# A helical minibinder against GreA, one step at a time

GreA is a bacterial transcription elongation factor that helps RNA polymerase recover from backtracking.

Target sequence: MKKPVYLTPEGLKRLQDELNHLKTVKRQEISQDFEQALEEGDLRENAGYDEARRAMWQNEARIAQLEDLLSRAVVVEGNGTFETVALGCQVELETEAGERLSLSIVGSHEADIFSGKISDESPLGQALLGKKVGDVVEIKGKRGAQVYTILEIKPL

The starting binder was a miniprotein of 68 residues arranged in three helices: SSFITRILYLLRIMLIDYEQSDEEENPEEIVMQVRKVLREIKRYRGSEELKKEIRKVEDELDDIIEDQ

Predicted starting complex, target first:
């Protein structure tokens, strides 16, 4: 059973436009790069060929990711925020030191901590789900706890 | 900077997530990822506050290594 991804109408359009661009303009560019590489000699040591191949794989991977996201999309209209944290939300947190941290709650296959995308199955993701603005969440490790306050909840 | 501080908080979140996992598998990968990011961060001239935050990440990482 697929988990929903909540998007604004503007977010949906951005992702649809990116998908269309990757499937049309970007694919054509990569095809042209292959044609240029093939006009050269030994393909086994051709940097242009290797770059085109890598670009193709990256492009097709992004297309698959976007198609999956869009198949799970639930459009949330309006200019408001979510009342509670759910899958597909972006949350603004405040640390004990007063620093702001922006995180997105995503499915585990989309998680990338360095992009600020945490899994809904992670300890912090689980602690955030269902919480409201002003709530305090805590994650406990073996060496102590970290405490966060939810400042804002908004769609991706 | 604010960007570097954000990365340090994200690293600590990742380490705590590993510590809370009932599956204490593959610490080598987490150690390698954290060390790589810390190496890049240390290339920047930082305040004493930033150095303290880096130390917190290093201590958490060392604790994970010692528990193995």
């Amino acid at each position: 059973m697929k988990k929903p991804v909540y998007l604004t109408p503007e977010g949906l359009k951005r992702l649809q436009d990116e998908l269309n661009h990757l499937k049309t303009v970007k694919r054509q560019e990569i095809s042209q790069d292959f044609e240029q590489a093939l006009e050269e000699g030994d393909l086994r040591e051709n940097a242009g060929y290797d770059e085109a191949r890598r670009a193709m794989w990256q492009n097709e991977a992004r297309i698959a990711q976007l198609e999956d996201l869009l198949s799970r999309a639930v459009v949330v209209e309006g200019n408001g925020t979510f009342e509670t944290v759910a899958l597909g939300c972006q949350v603004e947190l405040e640390t004990e030191a007063g620093e702001r941290l922006s995180l997105s709650i995503v499915g585990s296959h989309e998680a990338d901590i360095f992009s600020g995308k945490i899994s809904d199955e992670s300890p912090l993701g689980q602690a955030l789900l269902g919480k409201k603005v002003g709530d305090v969440v805590e994650i406990k490790g073996k060496r102590g706890a970290q405490v966060y306050t939810i400042l804002e909840i908004k769609p991706l | 900077s604010s960007f570097i501080t954000r990365i340090l908080y994200l690293l600590r979140i990742m380490l705590i997530d590993y510590e809370q996992s009932d599956e204490e598998e593959n610490p080598e990968e987490i150690v390698m990822q954290v060390r790589k990011v810390l190496r890049e961060i240390k290339r920047y001239r930082g305040s004493e506050e930033l150095k303290k935050e880096i130390r917190k990440v290093e201590d958490e990482l060392d604790d994970i290594i010692e528990d193995q």

The site lies in GreA's C-terminal domain. It includes a strand bearing Leu101, Ser102 and Leu103, a greasy loop with Ile113 and Phe114, a helix containing Pro123 and Leu124, and a positively charged loop with Lys142 and Arg143.

Binding was never measured here, and every structure and outcome comes from a prediction model. At each step, one or two mutations were made in the best design so far, called the reference, and the variant was compared with it. The first reference was the starting binder, which the model could not place on GreA with any confidence.

## Across the binder's three helices

Step 1 introduced E25F in the binder's second helix, and predicted binding was reduced. An acidic side chain gave way to an aromatic ring, but neither version had a reliable position on the target, so no contact explains the loss. The mutation was dropped.

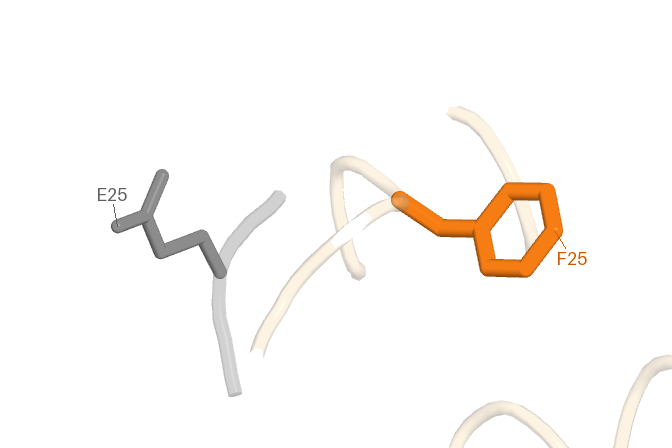
E25F, with no target residue near enough to draw; close-ups show the old side chain in gray, the new one in orange and target residues in blue. Dashes in these pictures mark polar contacts in a single prediction; some don't hold up in repeat predictions, and the text doesn't count them.

T5V, in step 2, left predicted binding essentially unchanged. Valine is about the size and shape of threonine, with a methyl in place of the hydroxyl. This modest edit to the first helix left the binder's placement uncertain, and Thr5 stayed.

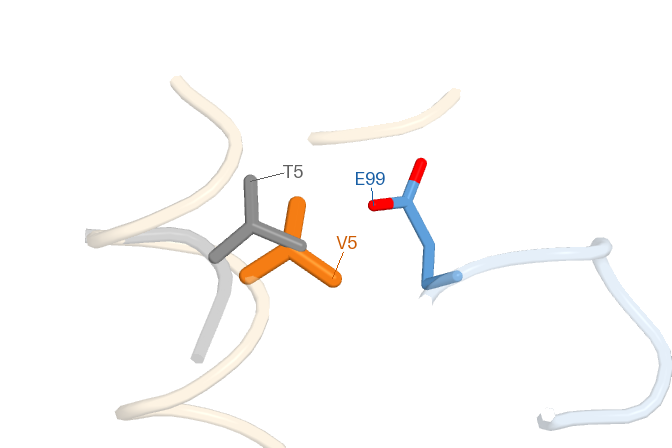
T5V, shown with GreA's Glu99.

Step 3 paired R12I with E60L, and computed binding held about level. Charged residues in the first and third helices became hydrophobic, yet the extra nonpolar surface did not produce a well-defined complex. Neither mutation was kept.

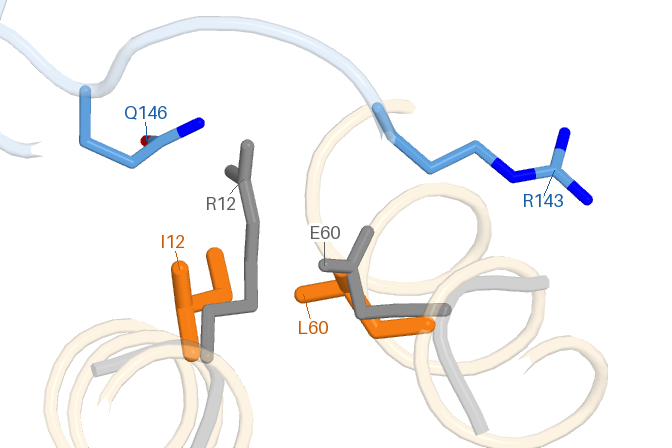
R12I/E60L, shown with Arg143 and Gln146 of the target.

With R6G/L10P in step 4, computed binding went down. There were no trustworthy contacts to compare, but glycine makes a helix more flexible and proline breaks its backbone hydrogen bonding. Putting both in the first helix may have destabilized it, and the pair was discarded.

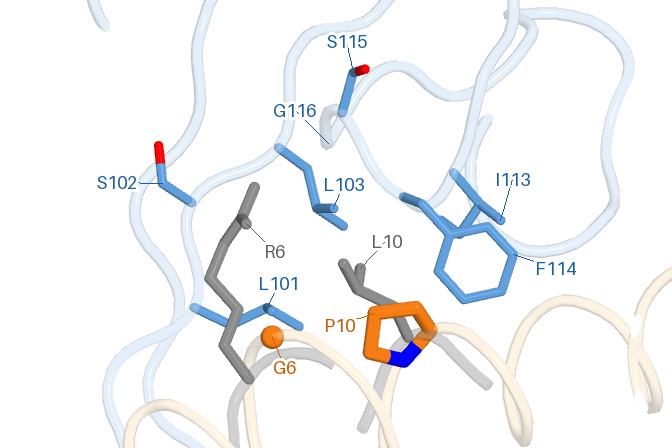
R6G/L10P beside target residues Leu101 to Leu103 and Ile113 to Gly116.

Step 5, E19Y, gave a predicted loss and was rejected. It replaced a carboxylate in the first helix with a bulky, neutral ring. Both models were too uncertain to show whether charge or size was responsible.

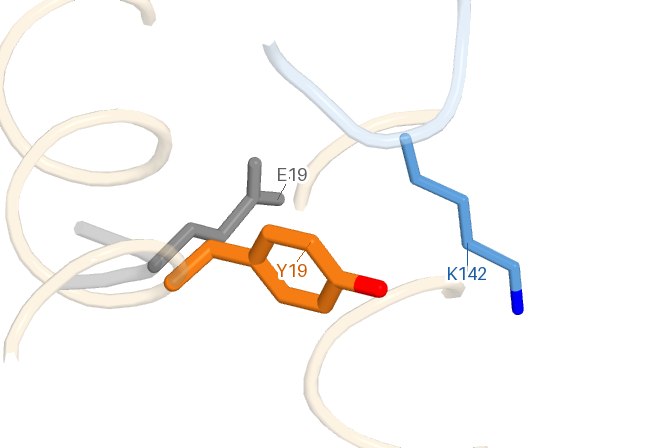
E19Y and the target's Lys142, with the two binders superimposed.

The R6Q/M14N pair of step 6 was expected to reduce affinity. The binder still had no settled position, and the loss could not be assigned to either mutation. Asparagine is less at home in a helix than methionine, which may have contributed. The reference stayed as it was.

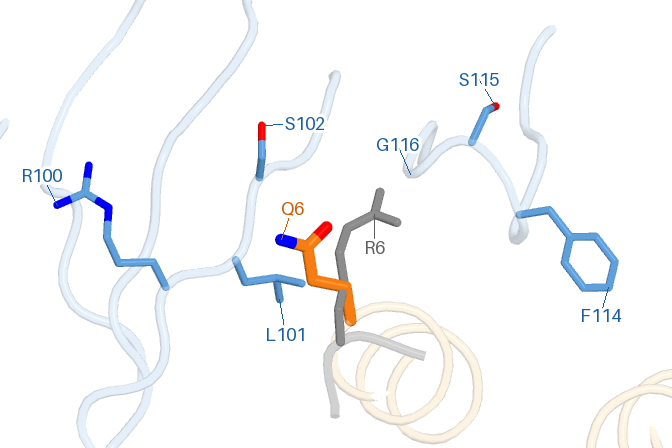
R6Q from the R6Q/M14N pair, near the target's Arg100 to Ser102 and Phe114 to Gly116.

Step 7 tested R12I alone and made no real difference to predicted binding. Together with step 3, this suggested that neither R12I nor E60L mattered much while the binder lacked a defined interface. Arg12 was retained.

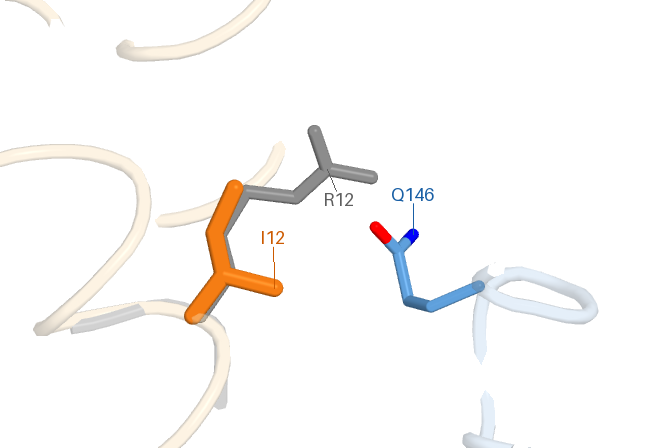
R12I, shown with the target's Gln146.

In step 8, L10Q/D17N brought a predicted loss. One mutation made a hydrophobic position in the first helix polar, and the other removed a negative charge. With no dependable model of either complex, the cause remained open, and the starting binder continued as the reference.

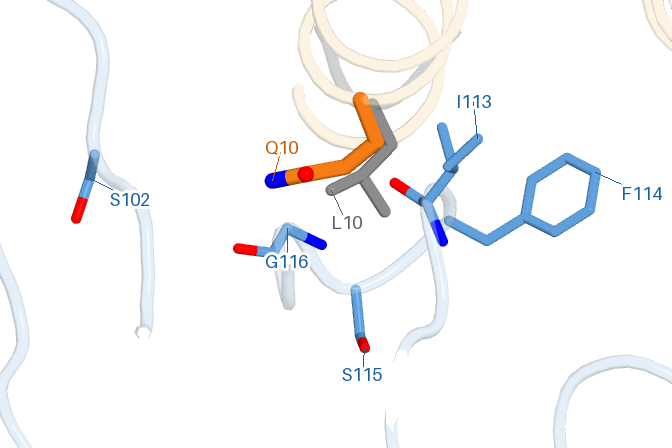
L10Q from the L10Q/D17N pair, with the binders superimposed beside GreA's Ser102 and Ile113 to Gly116.

## The face of the first helix

Step 9 combined R6Q with I13D and produced a large predicted gain. For the first time, the binder took up a clear position on GreA. Its Gln6 lay against the target's Leu101 and Leu103 and hydrogen bonded to the backbone of Ser102. Two helical turns along, its Asp13 rested against Pro123 and Leu124, with hydrogen bonds to Ser122 and the Leu124 backbone.

Both new side chains thus found backbone partners. A glutamine amide can pair with the edge of a strand, while aspartate suits the exposed NH groups at the start of a helix, something isoleucine cannot do. R6Q had already appeared without benefit, but alongside M14N, so the credit could not be divided. The double mutant became the reference.

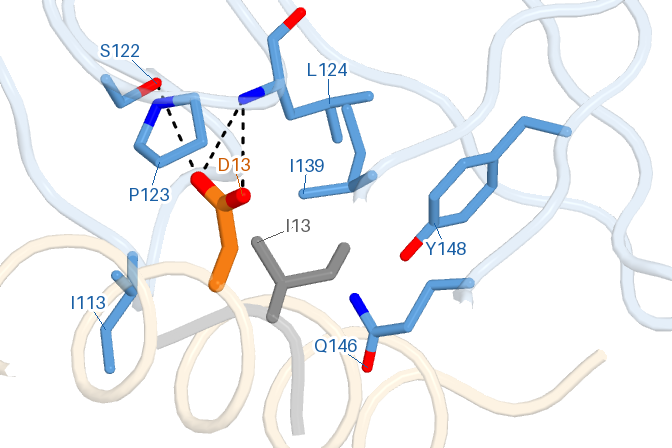
I13D from the R6Q/I13D pair, among target residues including Ser122, Pro123 and Leu124.

After I16R/E19I in step 10, computed binding fell sharply. In the reference, the binder's Ile16 sat against GreA's Ile139 and Gly141, and its Glu19 lay along Lys142. The variant could no longer be placed reliably. It had put a positive charge on a nonpolar contact and removed a negative charge beside a basic loop, and either could have been costly. Both mutations were dropped.

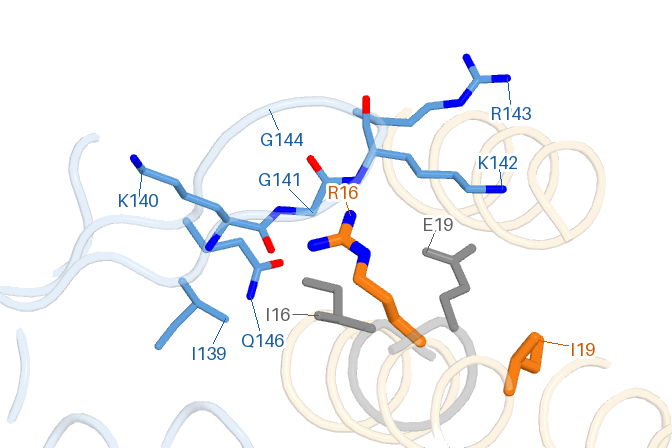
I16R/E19I overlaid on the reference complex, beside GreA's Ile139 to Gly144 and Gln146.

## The Ile113 and Lys142 loops

I7V, in step 11, was expected to enhance affinity. The binder's Ile7 had touched the target's Phe114, whereas Val7, one carbon smaller, touched Ile113. In the binder's second helix, Val37 gained a contact with Ile113 and Glu40 gained one with Phe114. Farther away, its Glu19 formed a hydrogen bond to the Lys142 backbone.

The third helix gave up a contact between Asp59 and the target's Arg143, along with a salt bridge from Asp67 to Lys142. The smaller side chain may have let the binder settle more comfortably around the hydrophobic loop, outweighing those losses. Val7 was carried forward.

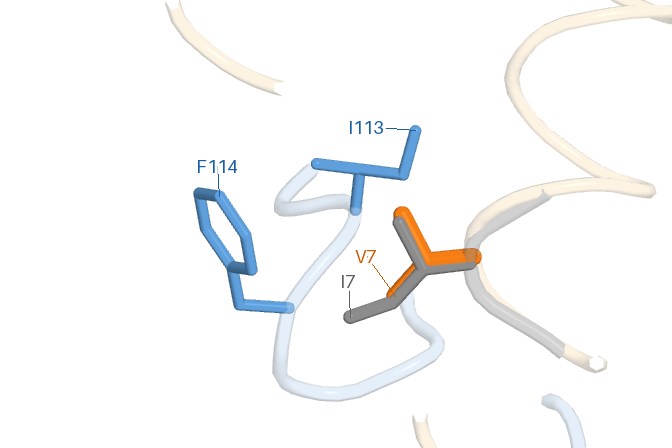
I7V beside Ile113 and Phe114 of GreA.

Step 12, R12K/E19L, led to a large predicted loss. Before the change, the binder's Arg12 touched the target's Gln146, and its Glu19 both lay against Lys142 and bonded to its backbone. Afterward, the model had no firm placement for the binder. Lysine preserves arginine's charge, while leucine cannot make glutamate's hydrogen bond, so position 19 was the likelier cause, though the pair could not establish that. Neither mutation was adopted.

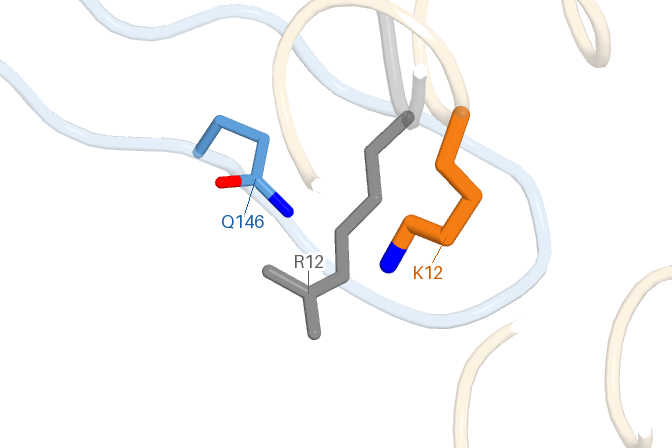
R12K from the R12K/E19L pair, overlaid on the reference complex near the target's Gln146.

Predicted binding was about the same with R12E/V37I in step 13. Glu12 touched GreA's Gln146 as arginine had, and Ile37 met Ile113 and Phe114 as valine had. The binder's Asp67 also regained its salt bridge to Lys142, to no net benefit. Unless their effects cancelled, position 12 tolerated a charge reversal and position 37 had room for another carbon. The reference was kept.

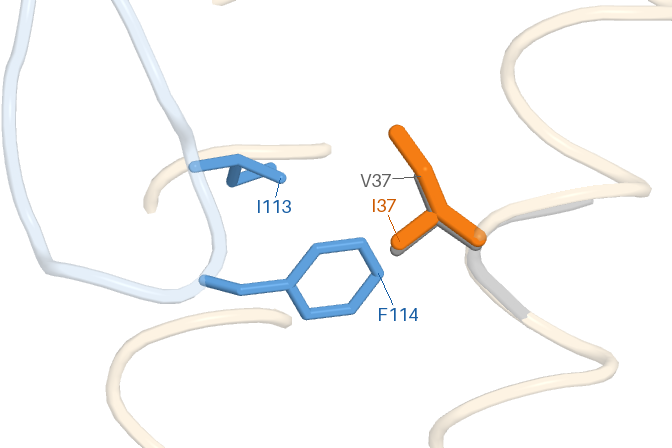
V37I from the R12E/V37I pair, with the target's Ile113 and Phe114.

## The rim of the interface

Step 14 introduced P27K/I64T, and predicted binding improved. Position 27, in the binder's second helix, had no consistent contact with GreA as either proline or lysine. In the third helix, Ile64 had none either, and Thr64 only grazed the target's Arg143. Meanwhile, the binder's Glu60 lost its salt bridge to that arginine.

These contacts do not explain the gain. Replacing a proline in a helix, or making a peripheral position more polar, may have suited the binder's own structure, but neither mutation was tested alone. Both entered the reference.

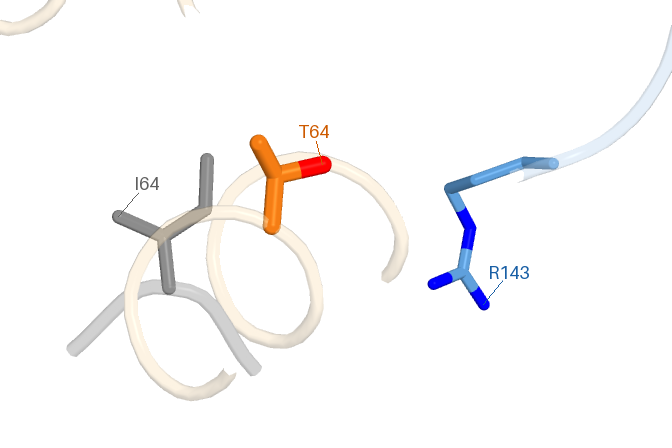
I64T from the P27K/I64T pair, beside GreA's Arg143.

L11I, in step 15, had little effect on computed binding. The binder's Leu11 had rested against the target's Ile113, and isoleucine, which branches closer to the backbone, only brushed it. A salt bridge appeared between the binder's Asp67 and the target's Arg143. The two changes may have offset each other, or both may have been minor. Leu11 stayed.

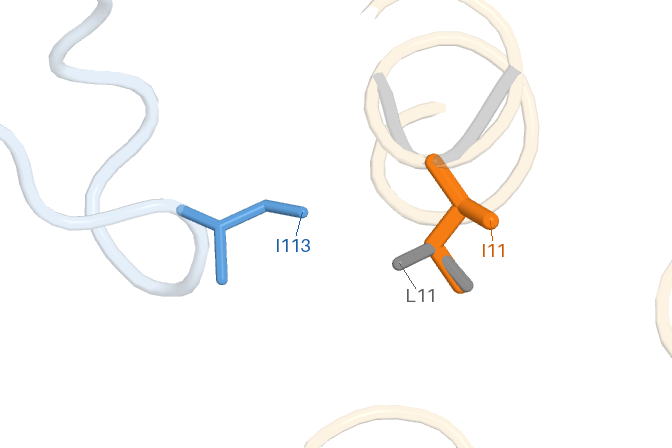
L11I and the target's Ile113.

## Charged side chains at the interface

With E19K in step 16, predicted binding was greatly reduced. The binder's Glu19 had lain along GreA's Lys142 and hydrogen bonded to its backbone. Lys19 lost that bond and hardly reached the residue, and the binder's Asp63 also lost contact with Arg143.

Lysine cannot accept a hydrogen bond as a carboxylate does, and its charge would be unwelcome beside this basic loop. Tyrosine, isoleucine and leucine at position 19 had also accompanied predicted losses, the latter two in double mutants. The simplest reading was that the loop favored an acidic partner here. Glu19 was retained.

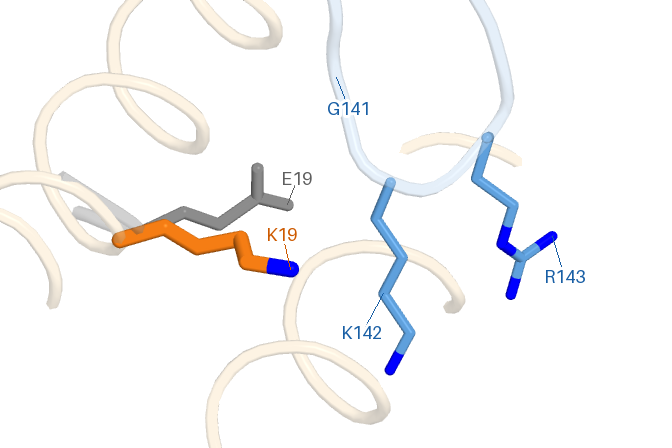
E19K beside Gly141, Lys142 and Arg143 of GreA.

Step 17 made the single mutation D13S, and computed binding went down. Asp13 had sat against the target's Pro123 and Leu124 and bonded to the Leu124 backbone. Ser13 lacked that bond and made only glancing contact with Leu124 and Gln146.

The rest of the interface shifted too. The binder gained contacts from Ile16 to Gln146 and from Gln20 to Pro123, plus a backbone hydrogen bond between Asp63 and Arg143. It lost those from Val7 to Ile113 and from Arg12 to Gln146. Being small and polar was apparently not enough at position 13, where aspartate's reach and charge probably fit the start of the target helix better. Asp13 stayed.

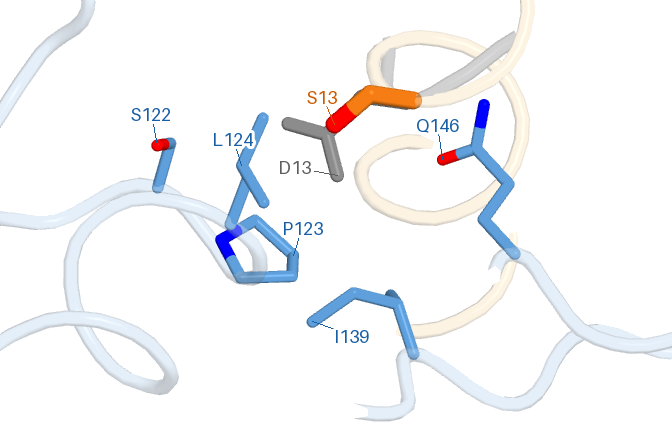
D13S with the target's Ser122, Pro123, Leu124, Ile139 and Gln146.

E25F/E53R, in step 18, left predicted binding roughly unchanged. Binder position 25 had no lasting contact with GreA before or after. Glu53, in the third helix, had none either, but Arg53 formed a salt bridge with the target's Glu99, and the binder's Asp67 formed another with Arg143. Exposed ion pairs compete with water and often add little, which may be why these brought no advantage. The pair was not kept.

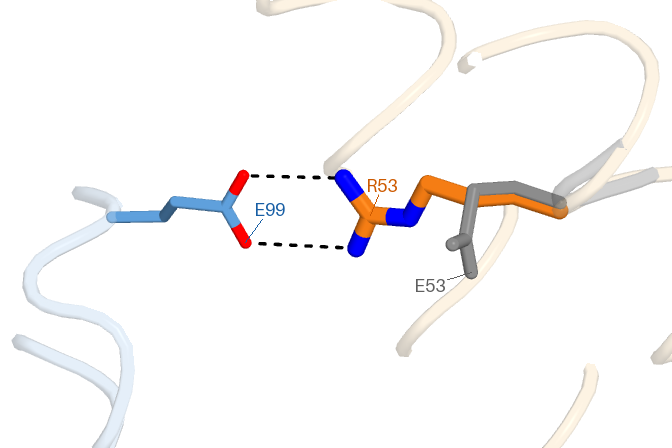
E53R from the E25F/E53R pair, with the binders superimposed near GreA's Glu99.

## What GreA asks of a binder

The best design carried R6Q/I7V/I13D/P27K/I64T. Its predicted binding was far better than that of the starting binder, and its interface was modelled with confidence.

Final sequence: SSFITQVLYLLRDMLIDYEQSDEEENKEEIVMQVRKVLREIKRYRGSEELKKEIRKVEDELDDTIEDQ

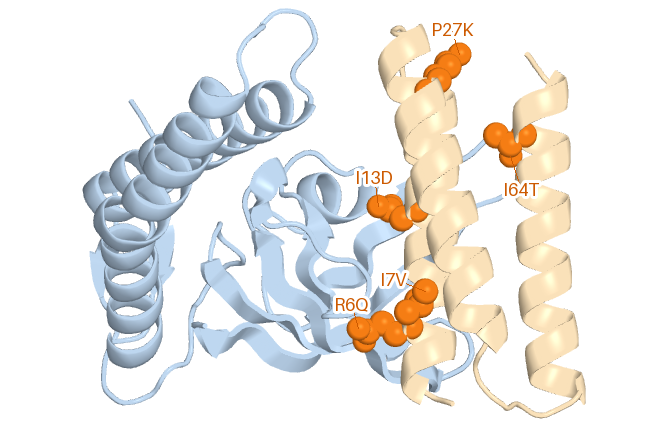
The final complex, with GreA in pale blue, the binder in pale orange and the side chains that differ from the start as orange spheres.

The predictions favor a first helix that reaches GreA's backbone through three polar side chains: Gln6 to Ser102, Asp13 to Leu124 and Glu19 to Lys142. Single mutations supported the two acidic residues, with Glu19 especially sensitive. Gln6 was only ever tested in combination.

Around these, the models favor hydrophobic packing. The binder's Phe3, Val7, Leu11 and Val37 covered the Ile113 and Phe114 loop, with valine preferred to isoleucine at position 7. Leu10 met the target's Leu103, Ile113 and Ile118, and Ile16 met Pro123, Ile139 and Gly141. The binder's Tyr9, never mutated, hydrogen bonded to Thr95 and lay against Leu101 and Tyr148. On the third helix, acidic Glu60 and Asp63 faced the target's Arg143, with Asp63 forming a salt bridge.

The predictions argue against a positive or hydrophobic residue at position 19 and against shortening Asp13 to serine. Less directly, they discourage a charge at position 16 and helix-breaking residues in the first helix. Positions 11, 12 and 37 appeared more forgiving, and extra salt bridges at the rim brought no predicted gain.